# Minibinder replacements against threonyl-tRNA synthetase

The target was threonyl-tRNA synthetase from Opitutaceae.

Target sequence: METSFITLHKAKHLLSHVLVVAGARRWPRALLGESGETATGFYADFGLIDPPDEIERGLLAEEMGRVLAGFQIFRDVQLTPREARERFAGQPWKQQQVAVLAELGERIGCYELDGFLDVCDCAIKSPRELRAVHPEKFLLTAAETVLWRDRTATRRLVRITGEIFPAPPPCECCVP

Starting binder: MSLREMLEEARRLARQIREAISRKDEEAAARVLSEFKRLLEAAYALPDGSEEGDYYRYEIRKLFREVAREEWLFRQ

Modelled complex:
């Protein structure tokens, strides 16, 4: 149970990153919002006019599969606030995160995945762990409007949510 | 203090920050956020390399960033 919980946490977290990257590839001009874990899965927020339907979510999940199968770089990147403001120009949610952290004297921790950069809340940035995530273990199950507030406006983002399925059958190599 | 106990303390501090915001007490919110930052620093200084420890540090940092954003917005 406890080992399964930690394994599940890692998978949820890593899939949230893969979802962000896939969405950024699919919608390269979209504003990027929050991403993270849910009780049973993961999510990411995108500045889209309308929530993607089931077909579009399926195409996005296929792109996630391509990210998982083909990535070359996955690593930790620590930025100064100035570097982060430059790298996240045009991304108001990321600029807000940077502003908050800068006021607190914090460095800006990020992950890099094949040249894509985003602010990250955790230390799970191992290529080995990312390769262990299996594409069939998830579906993108929902898309809904969420509200996000900054200093000057409330913005509508679309939260895309995925669910993680149970573990695969035992490995054949472990049978006597 | 263990990382699990630090997470419990982080939750208490988050409630205090949110409570201070609801009563419009800017000084209290900032003061408690500073306490929370020190707790986060202590969590990362603790010599615990286990995956469970990494999970507790993740949860503490995540909660810290949530309330730091809330406090930042409150001041704007």
């Amino acid at each position: 149970m406890e080992t399964s919980f930690i394994t599940l946490h890692k998978a949820k977290h890593l899939l949230s990153h893969v979802l962000v990257v896939a969405g950024a590839r699919r919608w390269p001009r979209a504003l990027l919002g929050e991403s993270g874990e849910t009780a049973t899965g993961f999510y990411a927020d995108f500045g889209l006019i309308d929530p993607p339907d089931e077909i579009e979510r399926g195409l996005l999940a296929e792109e996630m599969g391509r990210v998982l199968a083909g990535f070359q770089i996955f690593r930790d990147v620590q930025l100064t606030p100035r570097e982060a403001r430059e790298r996240f120009a045009g991304q108001p949610w990321k600029q807000q995160q940077v502003a908050v952290l800068a006021e607190l004297g914090e460095r800006i921790g990020c992950y890099e995945l094949d040249g894509f950069l985003d602010v990250c809340d955790c230390a799970i940035k191992s290529p080995r762990e990312l390769r262990a995530v299996h594409p069939e273990k998830f579906l993108l199950t929902a898309a809904e409007t969420v509200l996000w507030r900054d200093r000057t406006a409330t913005r509508r983002l679309v939260r895309i949510t995925g669910e993680i399925f149970p573990a695969p059958p035992p490995c054949e190599c472990c049978v006597p | 203090m263990s990382l699990r106990e630090m997470l419990e303390e982080a939750r208490r501090l988050a409630r205090q920050i949110r409570e201070a915001i609801s009563r419009k007490d800017e000084e209290a919110a900032a003061r408690v956020l500073s306490e929370f930052k020190r707790l986060l620093e202590a969590a990362y200084a603790l010599p615990d390399g286990s995956e469970e420890g990494d999970y507790y540090r993740y949860e503490i940092r995540k909660l810290f960033r949530e309330v730091a954003r809330e406090e930042w917005l409150f001041r704007q």

All structures and outcomes here were predicted by a model, not measured, and real binding may differ.

## Round 1: W72N

In the W72N variant, the predicted interaction with the target was weakened. Binder W72, on helix 3, had rested against target Q96, A99, V100 and R151, whereas asparagine only grazed E103 and R151. Binder K37 also lost its salt bridge to target E106. A small polar amide probably could not cover the surface that the indole had. The starting binder remained the parent sequence, the best design so far.

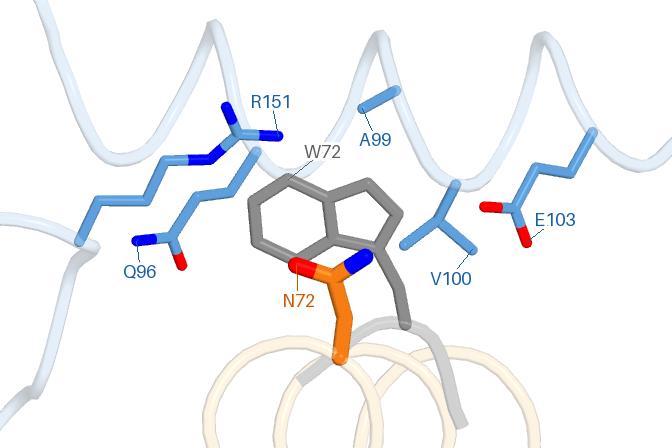
W72N with target Q96, A99, V100, E103 and R151, showing the old side chain in gray, the new one in orange and target residues in blue. Only one of the repeated predictions is pictured each time, with dashes for its possible hydrogen bonds; the text counts only contacts that most of the models share.

## Round 2: K37W

According to the prediction, the K37W variant bound worse than the parent sequence. From helix 2, binder K37 had hydrogen-bonded to the backbone of target L104 and formed a salt bridge with E106. Tryptophan is bulky and uncharged, but the model could not place it reliably, leaving the cause uncertain. K37 stayed.

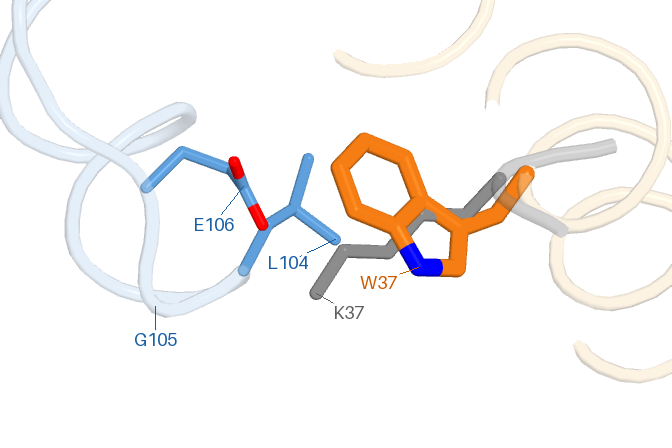
K37W beside target L104, G105 and E106.

## Round 3: L73Q

Variant L73Q behaved in the model as a binder equivalent to the parent sequence, and was not adopted. The leucine on helix 3 had leaned on target D150, while glutamine only brushed Q96 and R149. Binder R69 also lost its hydrogen bonds to target Q96 and the R149 backbone, suggesting that these contacts contributed little.

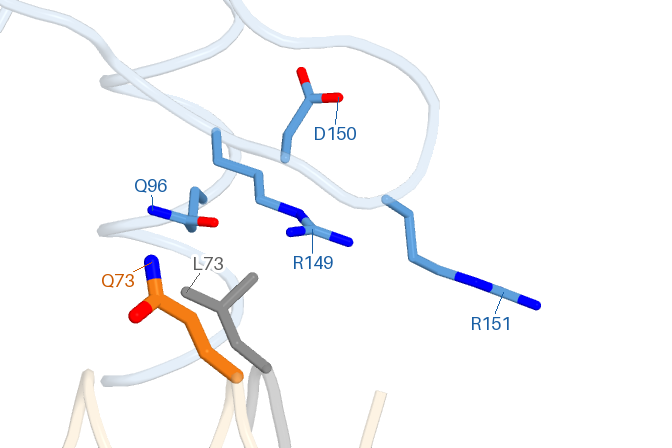
L73Q with target Q96, R149, D150 and R151.

## Round 4: Y58R

With Y58R, interaction with the target was expected to be disfavoured. Binder Y58, on helix 3, had nestled among target H9, H13, E37 and C122, hydrogen-bonding to E37. Arginine kept only the C122 contact and formed no salt bridge with E37. This site seemed to suit an aromatic ring and hydroxyl better than a flexible cation, and Y58 was retained.

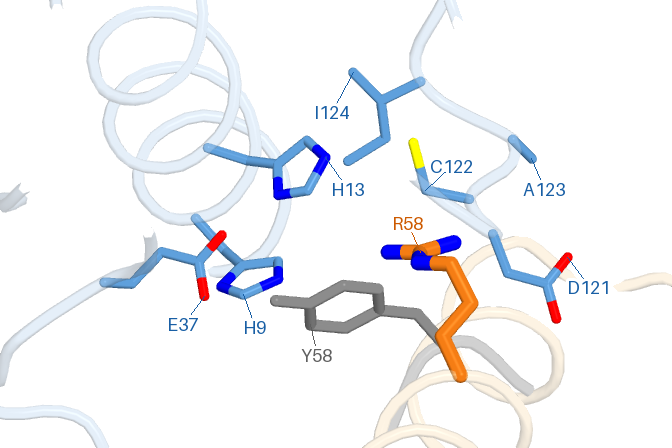
Y58R among target residues including H9, H13, E37 and C122.

## Round 5: R65H

In the R65H variant, the modelled interaction was strengthened. The arginine on helix 3 had touched target L101 and formed a salt bridge with D121; histidine sat against D121 and hydrogen-bonded to it. Binder Y58 gained contact with target I124, although binder K37 lost its salt bridge to E106 and binder R69 its contact with Q96. The compact ring may have fitted better than the long arginine. R65H entered the parent sequence.

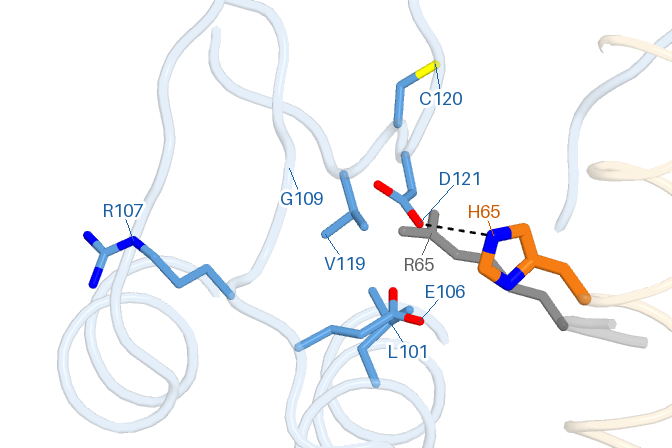
R65H with nearby target residues including L101, E106 and D121.

## Round 6: Q76K

The Q76K variant was predicted to bind no differently from the parent sequence. At the binder's C-terminus, lysine kept glutamine's contact with target R151 and added a hydrogen bond to its backbone. Contacts shifted elsewhere, with binder L73 reaching target R151 and binder W72 leaving A99. A bond from a potentially mobile chain end may be worth little. Q76 stayed.

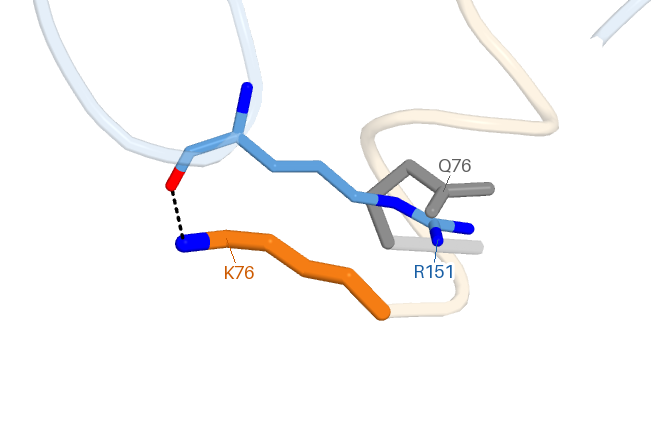
Q76K next to target R151.

## Round 7: F64L

Variant F64L behaved as an improved binder in the prediction. The phenylalanine on helix 3 had lain against target L104, while leucine only skimmed E106. However, binder K37 now rested on target L104, and binder H65 hydrogen-bonded to target E106. The benefit may therefore have been indirect, with a smaller side chain letting its neighbours settle. F64L was carried forward alongside R65H.

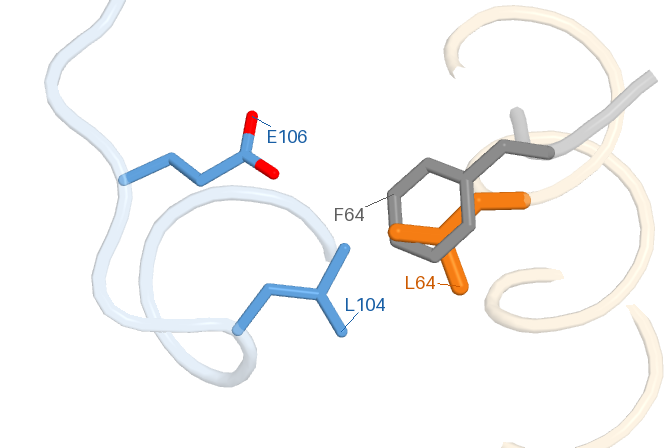
F64L with target L104 and E106.

## Round 8: K37D

With K37D, the computed interaction was strongly disfavoured, and the replacement was discarded. Binder K37 had been in contact with target L104, but the variant yielded no trustworthy arrangement to compare. A short acid might lose that contact and repel target E106. Together with K37W, this suggested a preference for lysine's flexible reach, its charge, or both.

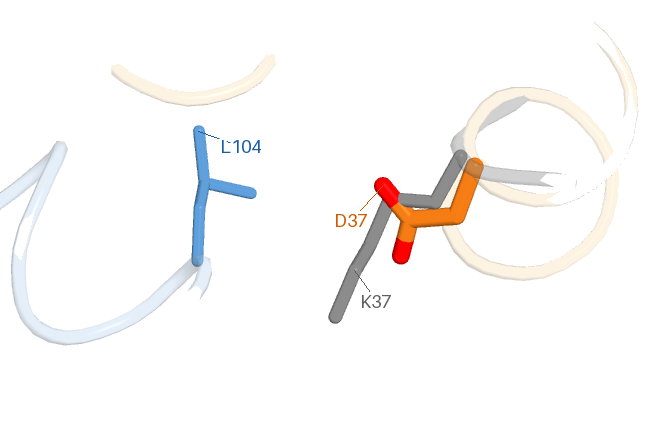
K37D near target L104, with the variant overlaid on the earlier design's pose.

## Round 9: Y55D

In the Y55D variant, the predicted interaction was weakened. Binder Y55, on helix 3, had covered F5, I6 and H9 of a target helix, whereas aspartate reached only H9. A small charged group was probably a poor partner for this largely hydrophobic patch. A new hydrogen bond from binder Q76 to target R151 did not compensate, and Y55 was kept.

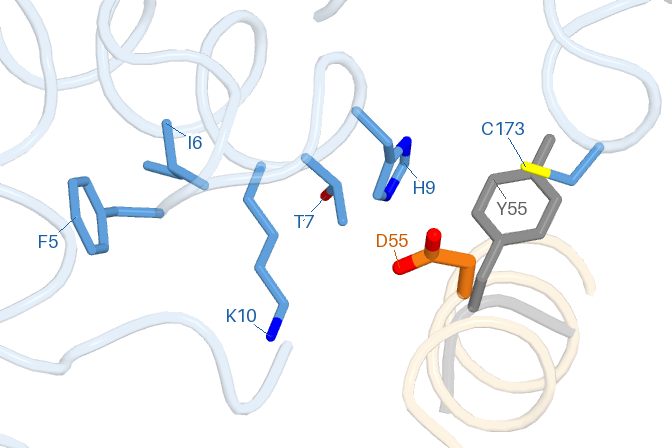
Y55D facing target residues including F5, I6 and H9.

## Round 10: E51W

According to the model, the E51W variant bound worse than the parent sequence. Binder E51, early in helix 3, had formed a salt bridge with target K10 while lying near the like-charged E129. Tryptophan merely leaned on K10, so losing the ion pair may have outweighed any relief from repulsion. Binder R61 and H65 also lost hydrogen bonds to target D121, though R61 gained a salt bridge there. E51 stayed.

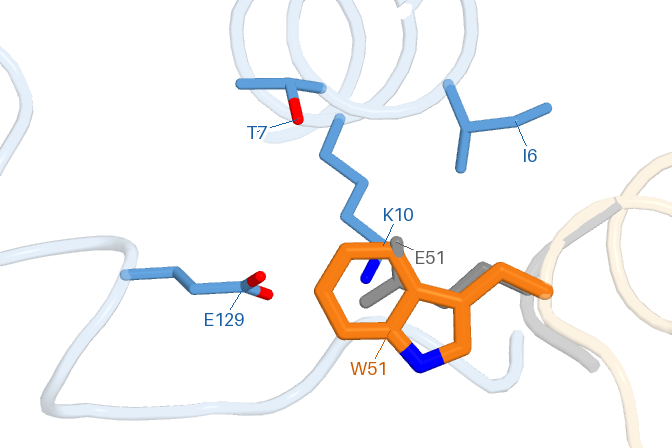
E51W with target I6, T7, K10 and E129.

## Round 11: Q76W

Variant Q76W behaved as the equal of the parent sequence in the prediction, and was not kept. Like glutamine, the terminal tryptophan lay against target R151, and its larger surface found no new partner. Binder R61 and H65 lost their hydrogen bonds to target D121 here too, suggesting that this change had not caused the E51W result.

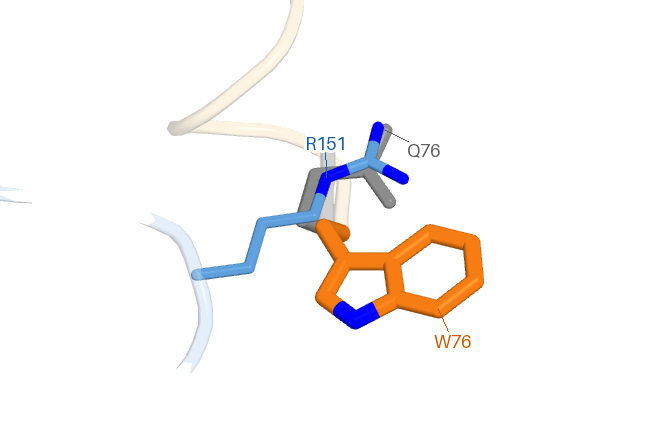
Q76W beside target R151.

## Round 12: Q76D

With Q76D, interaction with the target was expected to be unaffected. Aspartate preserved the contact with target R151 and added a salt bridge to it. At target D121, binder R61 gained a salt bridge while H65 lost its hydrogen bond. Competition from water may have limited the value of a terminal ion pair. The parent sequence was unchanged.

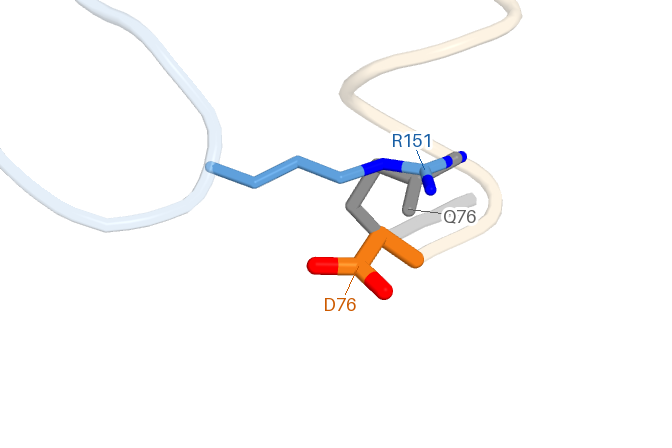
Q76D with target R151.

## Round 13: L73I

In the L73I variant, the modelled interaction was preserved. Leucine had touched target D150, and isoleucine extended that contact to R149 and R151. Binder R61 and H65 lost hydrogen bonds to target D121, while R61 gained a salt bridge. As with L73Q, the extent of contact here seemed to matter little. L73 remained.

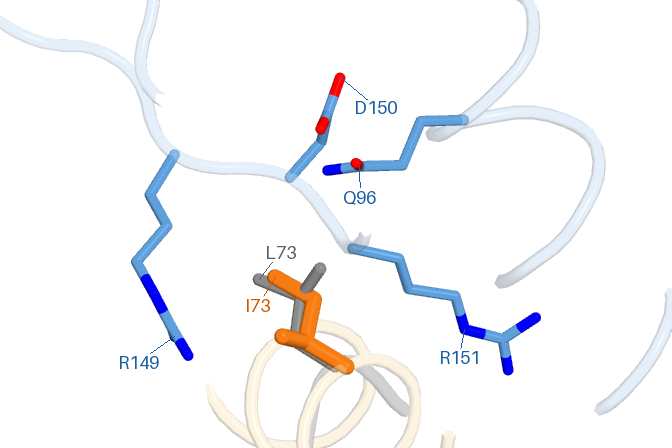
L73I near target Q96, R149, D150 and R151.

## Round 14: E51Y

The E51Y variant was predicted to bind worse than the parent sequence, and was dropped. Tyrosine lay against target E2 and K10 but gave up glutamate's salt bridge to K10. Both aromatic replacements thus pointed to the negative charge as the useful feature of binder position 51.

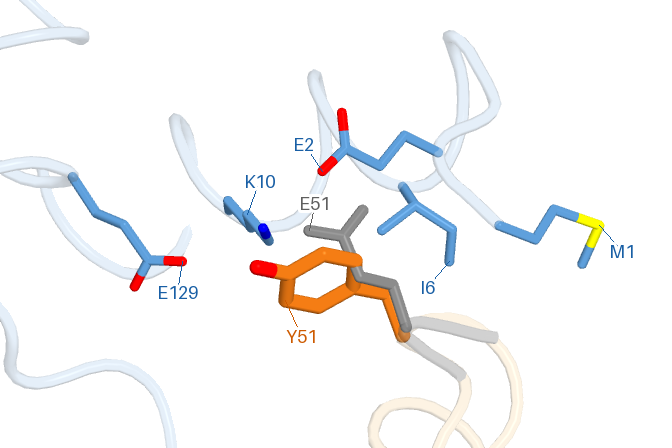
E51Y with target M1, E2, I6, K10 and E129.

## Round 15: R69E

Variant R69E behaved in the model as an improved binder. On helix 3, glutamate kept arginine's contacts with target Q96 and V100 and added a hydrogen bond to Q96. Binder L73 also reached Q96. At target D121, binder R61 gained a salt bridge, while R61 and H65 lost hydrogen bonds. A carboxylate is a good acceptor for a glutamine amide, which may explain the gain. R69E joined the parent sequence.

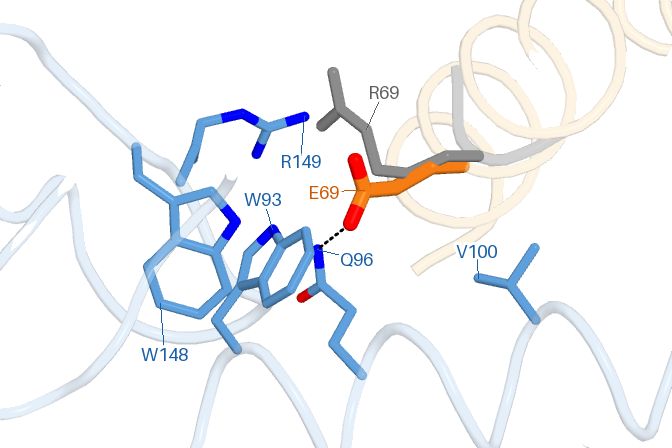
R69E among target W93, Q96, V100, W148 and R149.

## Round 16: L3A

With L3A, the computed interaction was unaffected. Neither leucine nor alanine at this helix 1 position made lasting contact with the target, which probably explains the result. Binder E51 lost contact with target I6 at no apparent cost. The replacement was not adopted.

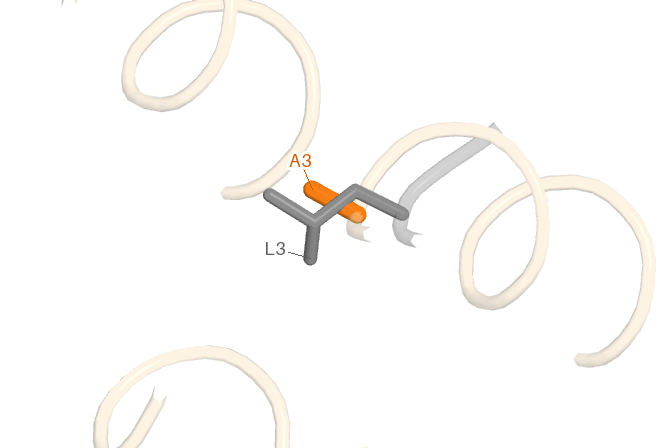
L3A, with no target residue near enough to be drawn.

## Final design: F64L, R65H and R69E

The best design carried these three replacements and was predicted to bind far better than the starting binder, with a confidently modelled interface.

Final binder: MSLREMLEEARRLARQIREAISRKDEEAAARVLSEFKRLLEAAYALPDGSEEGDYYRYEIRKLLHEVAEEEWLFRQ

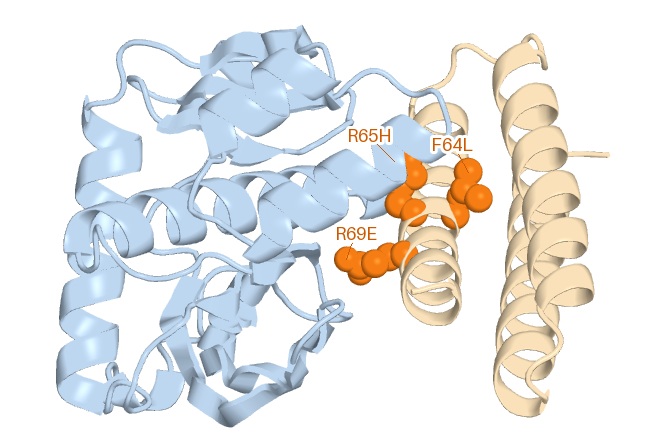
The whole final complex, with the target in pale blue, the binder in pale orange and the side chains changed by F64L, R65H and R69E as orange spheres.

## What the predictions favoured

Binder helix 3 carried most of the interface. The predictions favoured aromatic side chains at Y55, against target F5, I6 and H9; at Y58, among target H9, H13, E37 and C122; and at W72, over target Q96, A99, V100 and R151. They also favoured acids at binder positions 51 and 69, facing target K10 and Q96 respectively. Near target L101, L104 and E106, the more compact binder residues L64 and H65 were preferred, together with K37 from helix 2.

The changes to avoid were charged or small polar residues in place of those three aromatics, aromatics at position 51, and tryptophan or aspartate at position 37, especially aspartate. Binder positions 3, 73 and 76 tolerated every replacement tried, and extra contacts around target R151 brought no predicted gain.